The target was bL17, a protein of the large subunit of the bacterial ribosome. Its binding site was a largely helical surface with short stretches of loop, where small nonpolar side chains lay among acidic and basic ones.

Target sequence: MPRPKKGPRLGGSPSHQRKILANLAAQLIVHERITTTTAKAKLLRPYVEKIITKAKRGDLHARRLVLRKIPDADVVTKLFDEVGPRYAERPGGYTRITRVGPRRGDGAEQAIIELV

The binder was an antibody Fv, with heavy-chain (HC) and light-chain (LC) residues numbered sequentially along each chain. Residues without a chain label belong to the target.

Starting binder: VH: DVQLQESGPSLVKPSQTLSLTCSVTGDTKHSLYWSWIRKFPGNRLEYMGFVRLNGSATYNPSLKSRISITRDTSKNQYYLDLNSVTTEDTATYYCANISSGYWGQGTLVTVSA VL: DIVLTQSPATLSVTPGNSVSLSCRASQSVSYRLHWYQQKSHESPRLLIKYIDELMSGIPSRFSGSGSGTDFTLSINSVETEDFGMYFCQQFYNLQLTFGGGTKLEIK

Predicted structure:
């Protein structure tokens, strides 16, 4: 019984979408600024902001939950030891999306998503 | 799989600068923290510092006045410079990514006249 | 600086017996305490992360416990390949320190 998914979709199964978002979240945490399609950026924002909120808690349970999504020790170390503490005084809104127009080739709308 | 290899001189004279290179191969896409650790005679380990992907470094305060850790991402190499060495700096030096558990095999550096 | 004090410095054991190695921190390191093994002529090997999480490929005879400032590495039924140095390590507030180590040797 299909029904519309919330927000932009990347196609494929839900597990495929979460793998894409996990990889993009890791890239965003690593580089703090990435370019991707606007569709991916819009899906990534709520995904990564929930992860950053867990890093602000900083406890082991939160860390283990994030490791299930992003199984990369260095990325999670940066997230919990640097990024999370950076936003201790901020209740949300840790990312910004700026549209940058269509890319060459397939014309997909591109955006920059970055940590504020 | 990530592999680390230390290289540099095995003998350095007092007052000189000890310079070592860590060459890294394998999948380093998300490798953010590259550390130098040394093991003294008597089996004591000392963390020296690390460098981040963006080039900034954090050092052990006891070494901060004479240590530099840098990187060259195009060569996938990380460097240790330790200034004004004394015989107390004789140790086996390792490069490592601590969070992921990857270590080089270590290189013994002797500081002797 | 956070100081990690390991005891005993040397522990002699007959294979088949069980042992516990102690690590005490000068101040709380929360859950950020890890254990390494280093055998002769080898690089350190990570055994346990975050107090009690065994790394892949580490035998289940190894276990970790503790909290805050007091931590224990336990080896049930020591095997001959287990002899060597054991270090605790903490990484709190981007500052990393190692304990002085415990040498596990055959009795």
């Amino acid at each position: 019984m299909p029904r519309p998914k919330k927000g932009p979709r990347l196609g494929g199964s839900p597990s495929h979408q979460r793998k894409i978002l996990a990889n993009l979240a890791a890239q965003l945490i690593v580089h703090e600024r990435i370019t991707t399609t606007t569709a991916k950026a819009k899906l990534l924002r709520p995904y990564v902001e929930k992860i950053i909120t867990k890093a602000k808690r900083g406890d082991l349970h939160a860390r283990r939950l994030v490791l299930r999504k992003i199984p990369d020790a260095d990325v999670v170390t940066k997230l919990f030891d640097e990024v999370g503490p950076r936003y201790a005084e901020r209740p949300g809104g840790y990312t910004r999306i700026t549209r940058v127009g269509p890319r060459r080739g397939d014309g997909a709308e591109q955006a920059i998503i970055e940590l504020v | 799989d990530v592999q680390l290899q230390e290289s540099g001189p095995s003998l350095v004279k007092p007052s000189q600068t000890l310079s070592l290179t860590c060459s890294v191969t394998g999948d380093t896409k998300h490798s953010l923290y590259w550390s130098w650790i040394r093991k003294f005679p008597g089996n004591r380990l000392e963390y020296m510092g690390f460098v981040r992907l963006n080039g900034s470094a954090t050092y052990n305060p006891s070494l901060k006045s004479r240590i530099s850790i840098t990187r060259d991402t195009s060569k996938n190499q990380y460097y240790l410079d330790l200034n004004s060495v004394t015989t107390e700096d004789t140790a086996t030096y390792y490069c490592a990514n601590i969070s992921s558990g990857y270590w080089g095999q270590g290189t013994l550096v002797t500081v002797s006249a | 600086d956070i100081v990690l004090t390991q005891s005993p410095a040397t522990l002699s054991v007959t294979p088949g017996n069980s042992v516990s190695l102690s690590c005490r921190a000068s101040q709380s390191v929360s859950y950020r305490l890890h254990w390494y093994q280093q055998k002769s002529h080898e690089s350190p090997r990570l055994l346990i992360k975050y107090i009690d999480e065994l790394m892949s490929g580490i035998p289940s005879r190894f276990s970790g416990s503790g909290s805050g400032t007091d931590f224990t590495l336990s080896i049930n039924s020591v095997e001959t390949e287990d002899f060597g140095m054991y270090f605790c390590q903490q990484f709190y507030n981007l500052q990393l320190t190692f304990g002085g180590g415990t040498k596990l040797e055959i009795k």

Every structure and outcome described here came from prediction, and none was measured. Each step mutated the baseline, the best design up to that point.

The first step was HC Ser31Leu, at a serine that only grazed Asp74. With leucine introduced, predicted affinity rose, and the mutation was kept. The leucine also barely reached Asp74, but neighbouring HC His30 gained contact with Ala26, so the benefit may have been indirect.

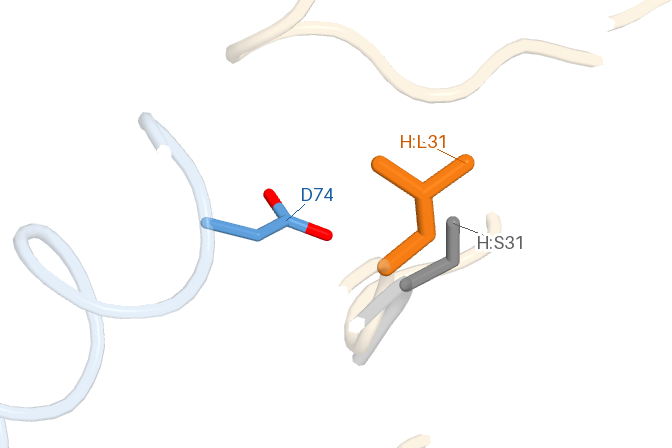
HC Ser31Leu near Asp74, with the old side chain gray, the new one orange and the target blue. These views use one predicted model apiece and draw its polar contacts as dashes; only those that persist from model to model count as bonds in the text.

HC His30Phe replaced a histidine that lay against Ala26, Asp72 and Val75 and hydrogen-bonded to Gln27 and Asp72. The variant's computed affinity was higher, and it became the baseline. Phenylalanine gave up the hydrogen bonds but packed against all of these residues. Covering the nonpolar Ala26 and Val75 probably repaid the loss.

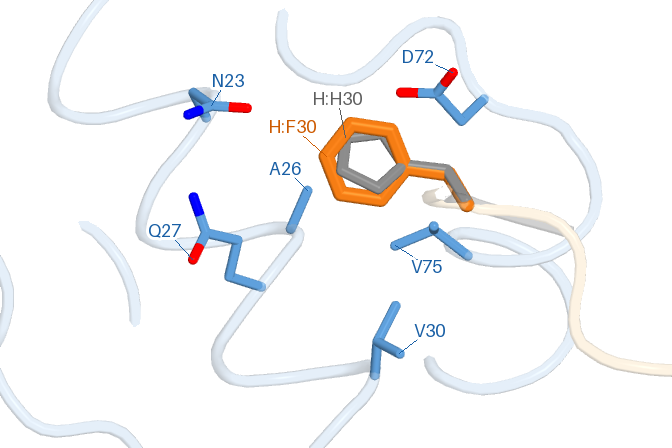
HC His30Phe among Ala26, Gln27, Asp72 and Val75.

HC Leu32Ile and HC Ser99Tyr came together. The leucine touched Val30, Asp74 and Lys78, its backbone bonding to Asp74, while the serine touched Ala73 and hydrogen-bonded to Asp74. So mutated, the binder was predicted to bind more strongly, and both changes were carried forward. Isoleucine preserved the leucine's contacts, tyrosine settled against Thr77, and HC Ser100 took up a hydrogen bond to Asp74. Added packing without loss of a partner for the aspartate may have helped, though neither mutation could be credited alone.

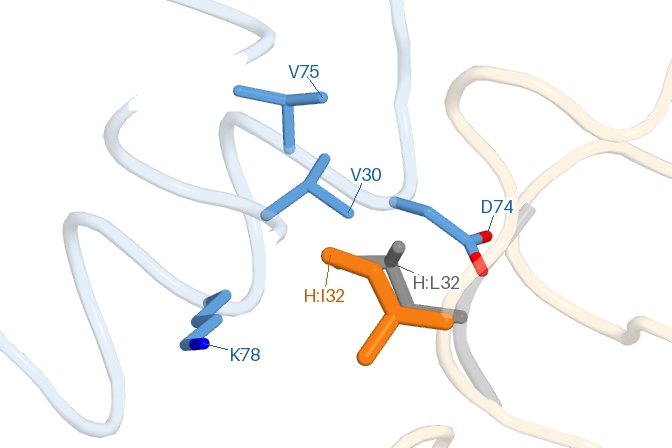
HC Leu32Ile beside Val30, Asp74 and Lys78.

The next step paired HC Ile32Phe, at the residue touching Val30, Asp74 and Lys78, with LC Leu94Tyr, at a leucine resting on Asp81 and Glu82. Predicted affinity fell sharply, and the baseline stood. The tyrosine hydrogen-bonded to Glu82 but left Asp81, the phenylalanine lost Val30, and HC Ser100 released Asp74. Either ring might have been too bulky.

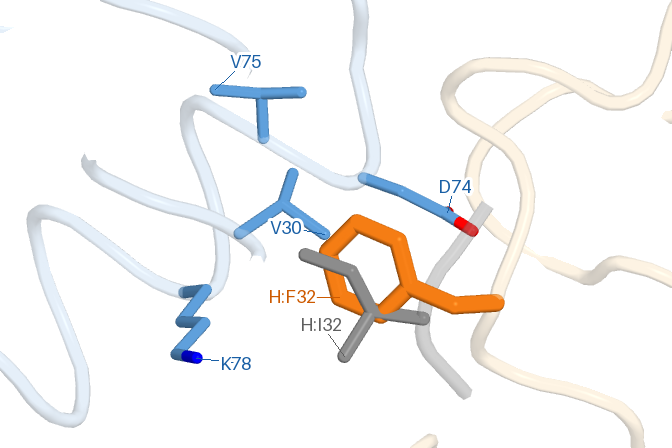
HC Ile32Phe with Val30, Asp74 and Lys78.

LC Tyr50Leu removed a ring that packed against Leu60 and Arg63 and hydrogen-bonded to the latter. Modelled affinity was far lower than the baseline's. The antibody adopted a different pose, with the leucine against Val116. Tyrosine's combination of flat surface and hydroxyl had probably helped to fix the original orientation.

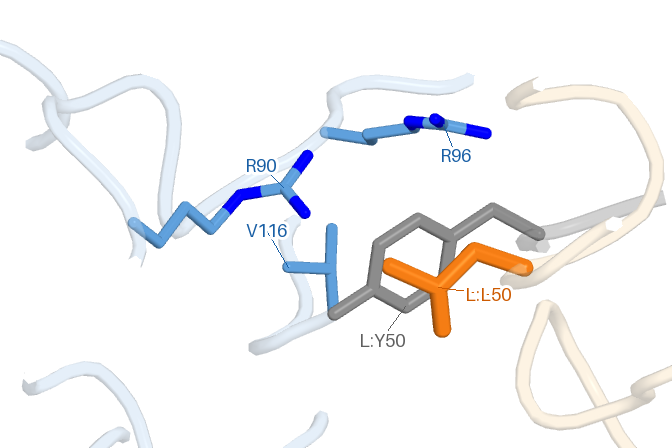
LC Tyr50Leu near Arg90, Arg96 and Val116, with the old binder laid onto the new pose.

HC Phe30Arg exchanged the ring lying on Ala26, Gln27, Asp72 and Val75 for a cation. The binder was expected to bind about as strongly, so phenylalanine stayed. Arginine still covered Ala26 and Val75, and added a salt bridge to Asp72 and a hydrogen bond to Asn23. These apparently compensated for the ring.

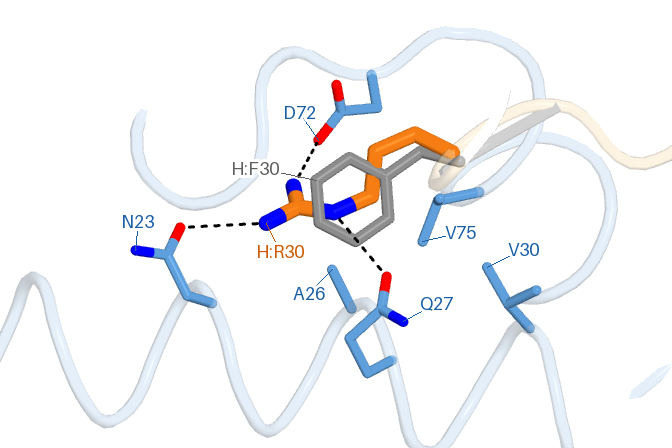
HC Phe30Arg among Asn23, Ala26, Asp72 and Val75.

LC Glu53Asp shortened a side chain salt-bridged to Arg64, while LC Phe91Tyr altered a ring that scarcely met Arg63 and Asp81. With both introduced, predicted affinity held steady, and neither was retained. Aspartate kept the salt bridge and the tyrosine hydrogen-bonded to Arg63, with no evident net benefit.

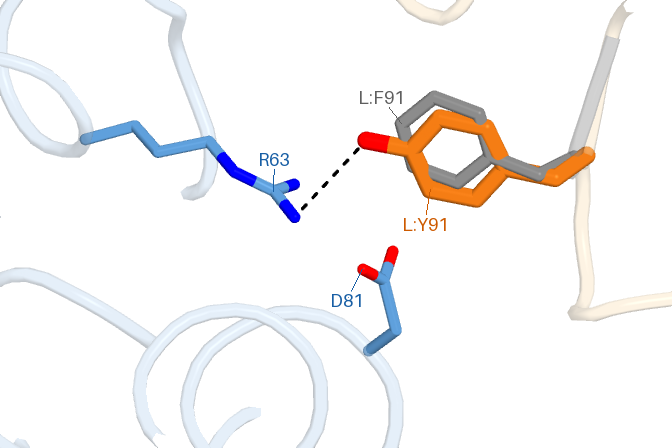
LC Phe91Tyr near Arg63 and Asp81.

HC Tyr33Arg replaced a tyrosine that spanned Asp74, Thr77, Lys78 and Glu82, hydrogen-bonding to Glu82 and, through its backbone, to Asp74. Computed affinity was lower, and the mutation was dropped. Arginine formed salt bridges with Asp74, Asp81 and Glu82, yet of the ring's packing only that on Thr77 remained, and HC Ser100 lost Asp74. Charge pairs, which must compete with water, seemed a poor substitute for a fitted ring.

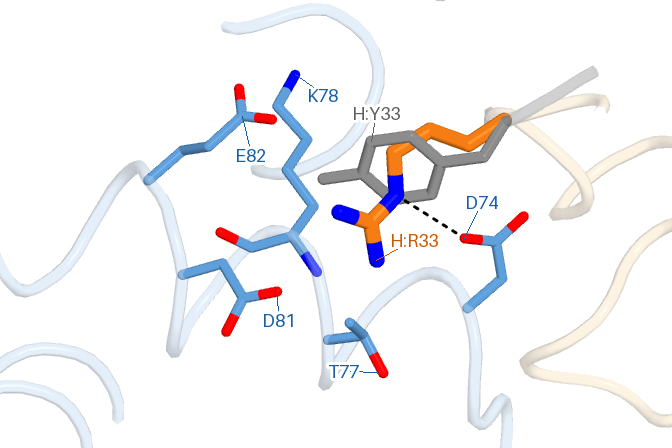
HC Tyr33Arg among Asp74, Thr77, Lys78, Asp81 and Glu82.

LC Leu94Lys put a positive charge where leucine touched Asp81 and Glu82. The variant was predicted to bind much as before, leaving the baseline unchanged. Lysine lay against Asp81 without forming a salt bridge, while HC Arg52 packed against Glu82. Mere proximity of opposite charges appeared to add little.

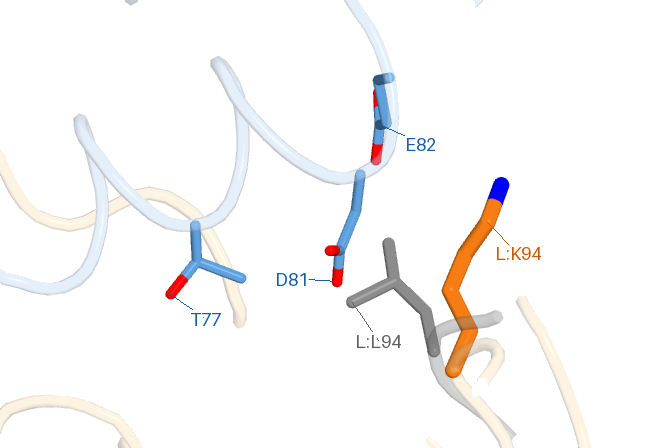
LC Leu94Lys near Asp81 and Glu82.

HC Ile32Phe was then combined with LC Leu94Arg, again replacing the isoleucine at Val30, Asp74 and Lys78 and the leucine at Asp81 and Glu82. Predicted affinity fell, and both were discarded. Arginine touched Asp81 without pairing with it, and the contact with Val30 and the HC Ser100 hydrogen bond vanished once more. The recurring losses cast suspicion on the phenylalanine.

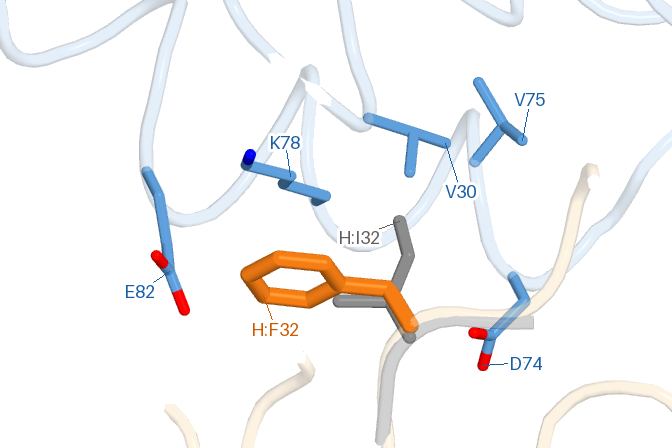
HC Ile32Phe with Val30, Asp74, Lys78 and Glu82.

HC Ile32Phe was next made alone, at the same contact with Val30, Asp74 and Lys78. Modelled affinity was lower, so isoleucine remained. This time the ring kept Val30 and even reached Val75, but HC Tyr33 no longer packed on Glu82 and HC Ser100 again lost Asp74. The ring was thus unfavourable by itself, probably because its bulk displaced nearby binder residues.

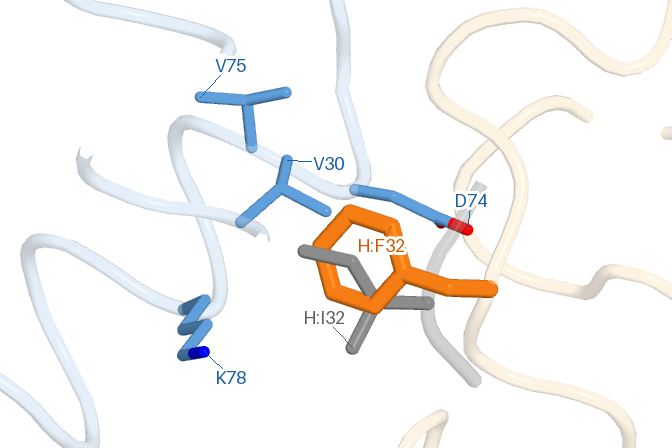
HC Ile32Phe among Val30, Asp74, Val75 and Lys78.

HC Ile32Tyr with HC Tyr33Arg changed both residues whose backbones held Asp74 and whose side chains ran from Val30 to Glu82. The binder was predicted to bind far less strongly and was set aside. The backbone bonds survived and both new side chains engaged Glu82, but their positions lost Val30 and Thr77, and HC Phe30 slipped off Val75. The new polar contacts apparently could not make up for this packing.

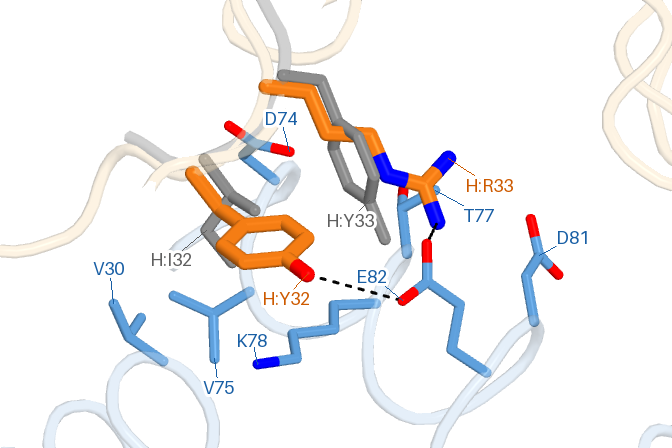
HC Ile32Tyr and HC Tyr33Arg with Val30, Asp74, Thr77, Lys78 and Glu82.

HC Leu31Ile altered a residue that only brushed Asp74. Predicted affinity held steady, and leucine was retained. Isoleucine was equally peripheral; HC Ile32 gained Val75 while HC Asn97 lost its hydrogen bond to Asp74, perhaps an even exchange.

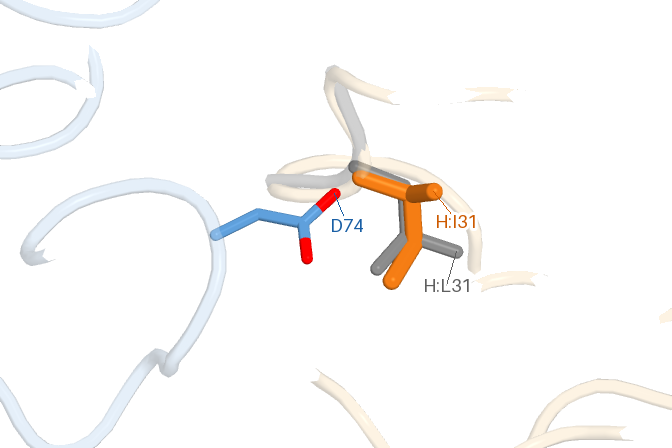
HC Leu31Ile near Asp74.

LC Glu53Ser removed a charge paired with Arg64. Computed affinity was similar, and the baseline stood. Serine hydrogen-bonded to Arg64, and LC Tyr50 gained contact with Leu67. A neutral partner seemed sufficient, possibly because LC Asp52 still supplied a salt bridge to that arginine.

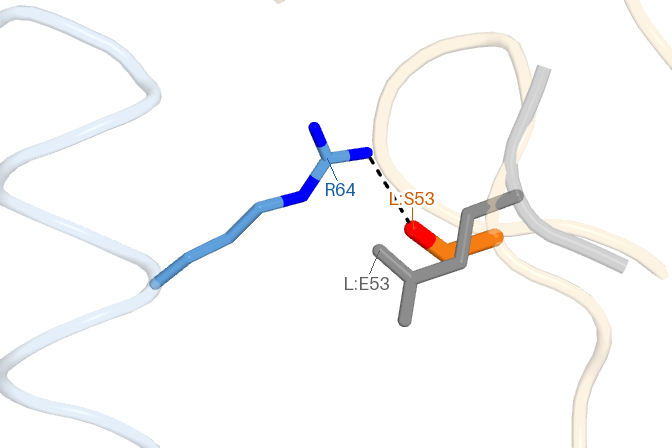
LC Glu53Ser beside Arg64.

HC Tyr33Leu replaced the ring spanning Asp74, Thr77, Lys78 and Glu82, and accompanied LC Ser30Asp, at a serine with no lasting target contact. The variant was predicted to bind much less strongly and was not kept. Leucine retained only the backbone bond to Asp74, HC Ser100 lost its own bond there, and the aspartate found no steady partner. Loss of the ring was the likelier cause, although the mutations were not separated.

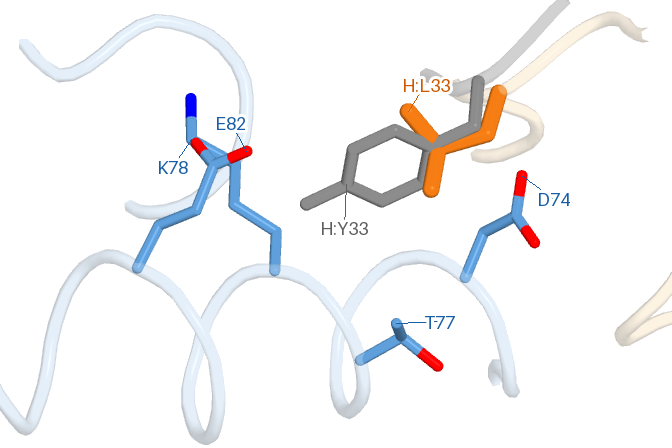
HC Tyr33Leu among Asp74, Thr77, Lys78 and Glu82.

The best design carried HC His30Phe, Ser31Leu, Leu32Ile and Ser99Tyr, with the LC unchanged. Its predicted binding was far better than the starting antibody's, and its interface was modelled with confidence.

Final binder: VH: DVQLQESGPSLVKPSQTLSLTCSVTGDTKFLIYWSWIRKFPGNRLEYMGFVRLNGSATYNPSLKSRISITRDTSKNQYYLDLNSVTTEDTATYYCANIYSGYWGQGTLVTVSA VL: DIVLTQSPATLSVTPGNSVSLSCRASQSVSYRLHWYQQKSHESPRLLIKYIDELMSGIPSRFSGSGSGTDFTLSINSVETEDFGMYFCQQFYNLQLTFGGGTKLEIK

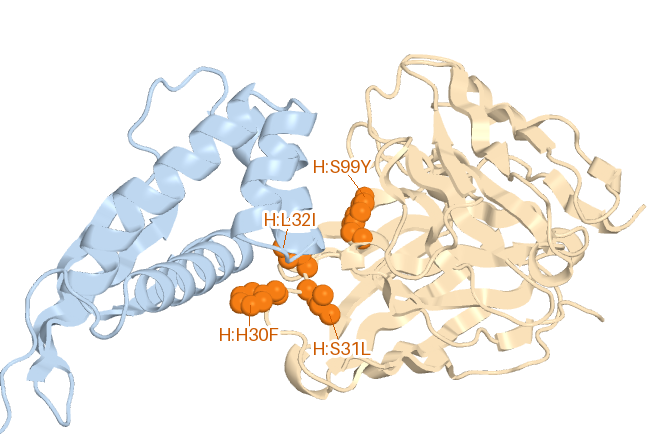
The final complex, with the target pale blue, the binder pale orange and the mutated side chains as orange spheres.

The predictions favoured a binder that surrounded Asp74 with hydrogen bonds, from the backbone of HC 32 and 33 and from HC Asn97 and Ser100, and packed closely on either side. That meant phenylalanine or arginine at HC 30 over Ala26 and Val75, a branched aliphatic residue at HC 32 against Val30, and tyrosine at HC 33 along Thr77, Lys78 and Glu82. Leucine or isoleucine suited HC 31, and HC Tyr99 lay against Thr77. LC Tyr31 and Tyr50 covered Leu60 and Arg63, while salt bridges joined HC Arg52 to Glu82, LC Arg32 to Asp81 and LC Asp52 to Arg64. LC 53 accepted an acid or serine, and LC 94 leucine or lysine. The changes to avoid, by these predictions, were an aromatic ring at HC 32 and loss of the tyrosine at HC 33 or LC 50; adding positive charge near the target's acids brought no gain.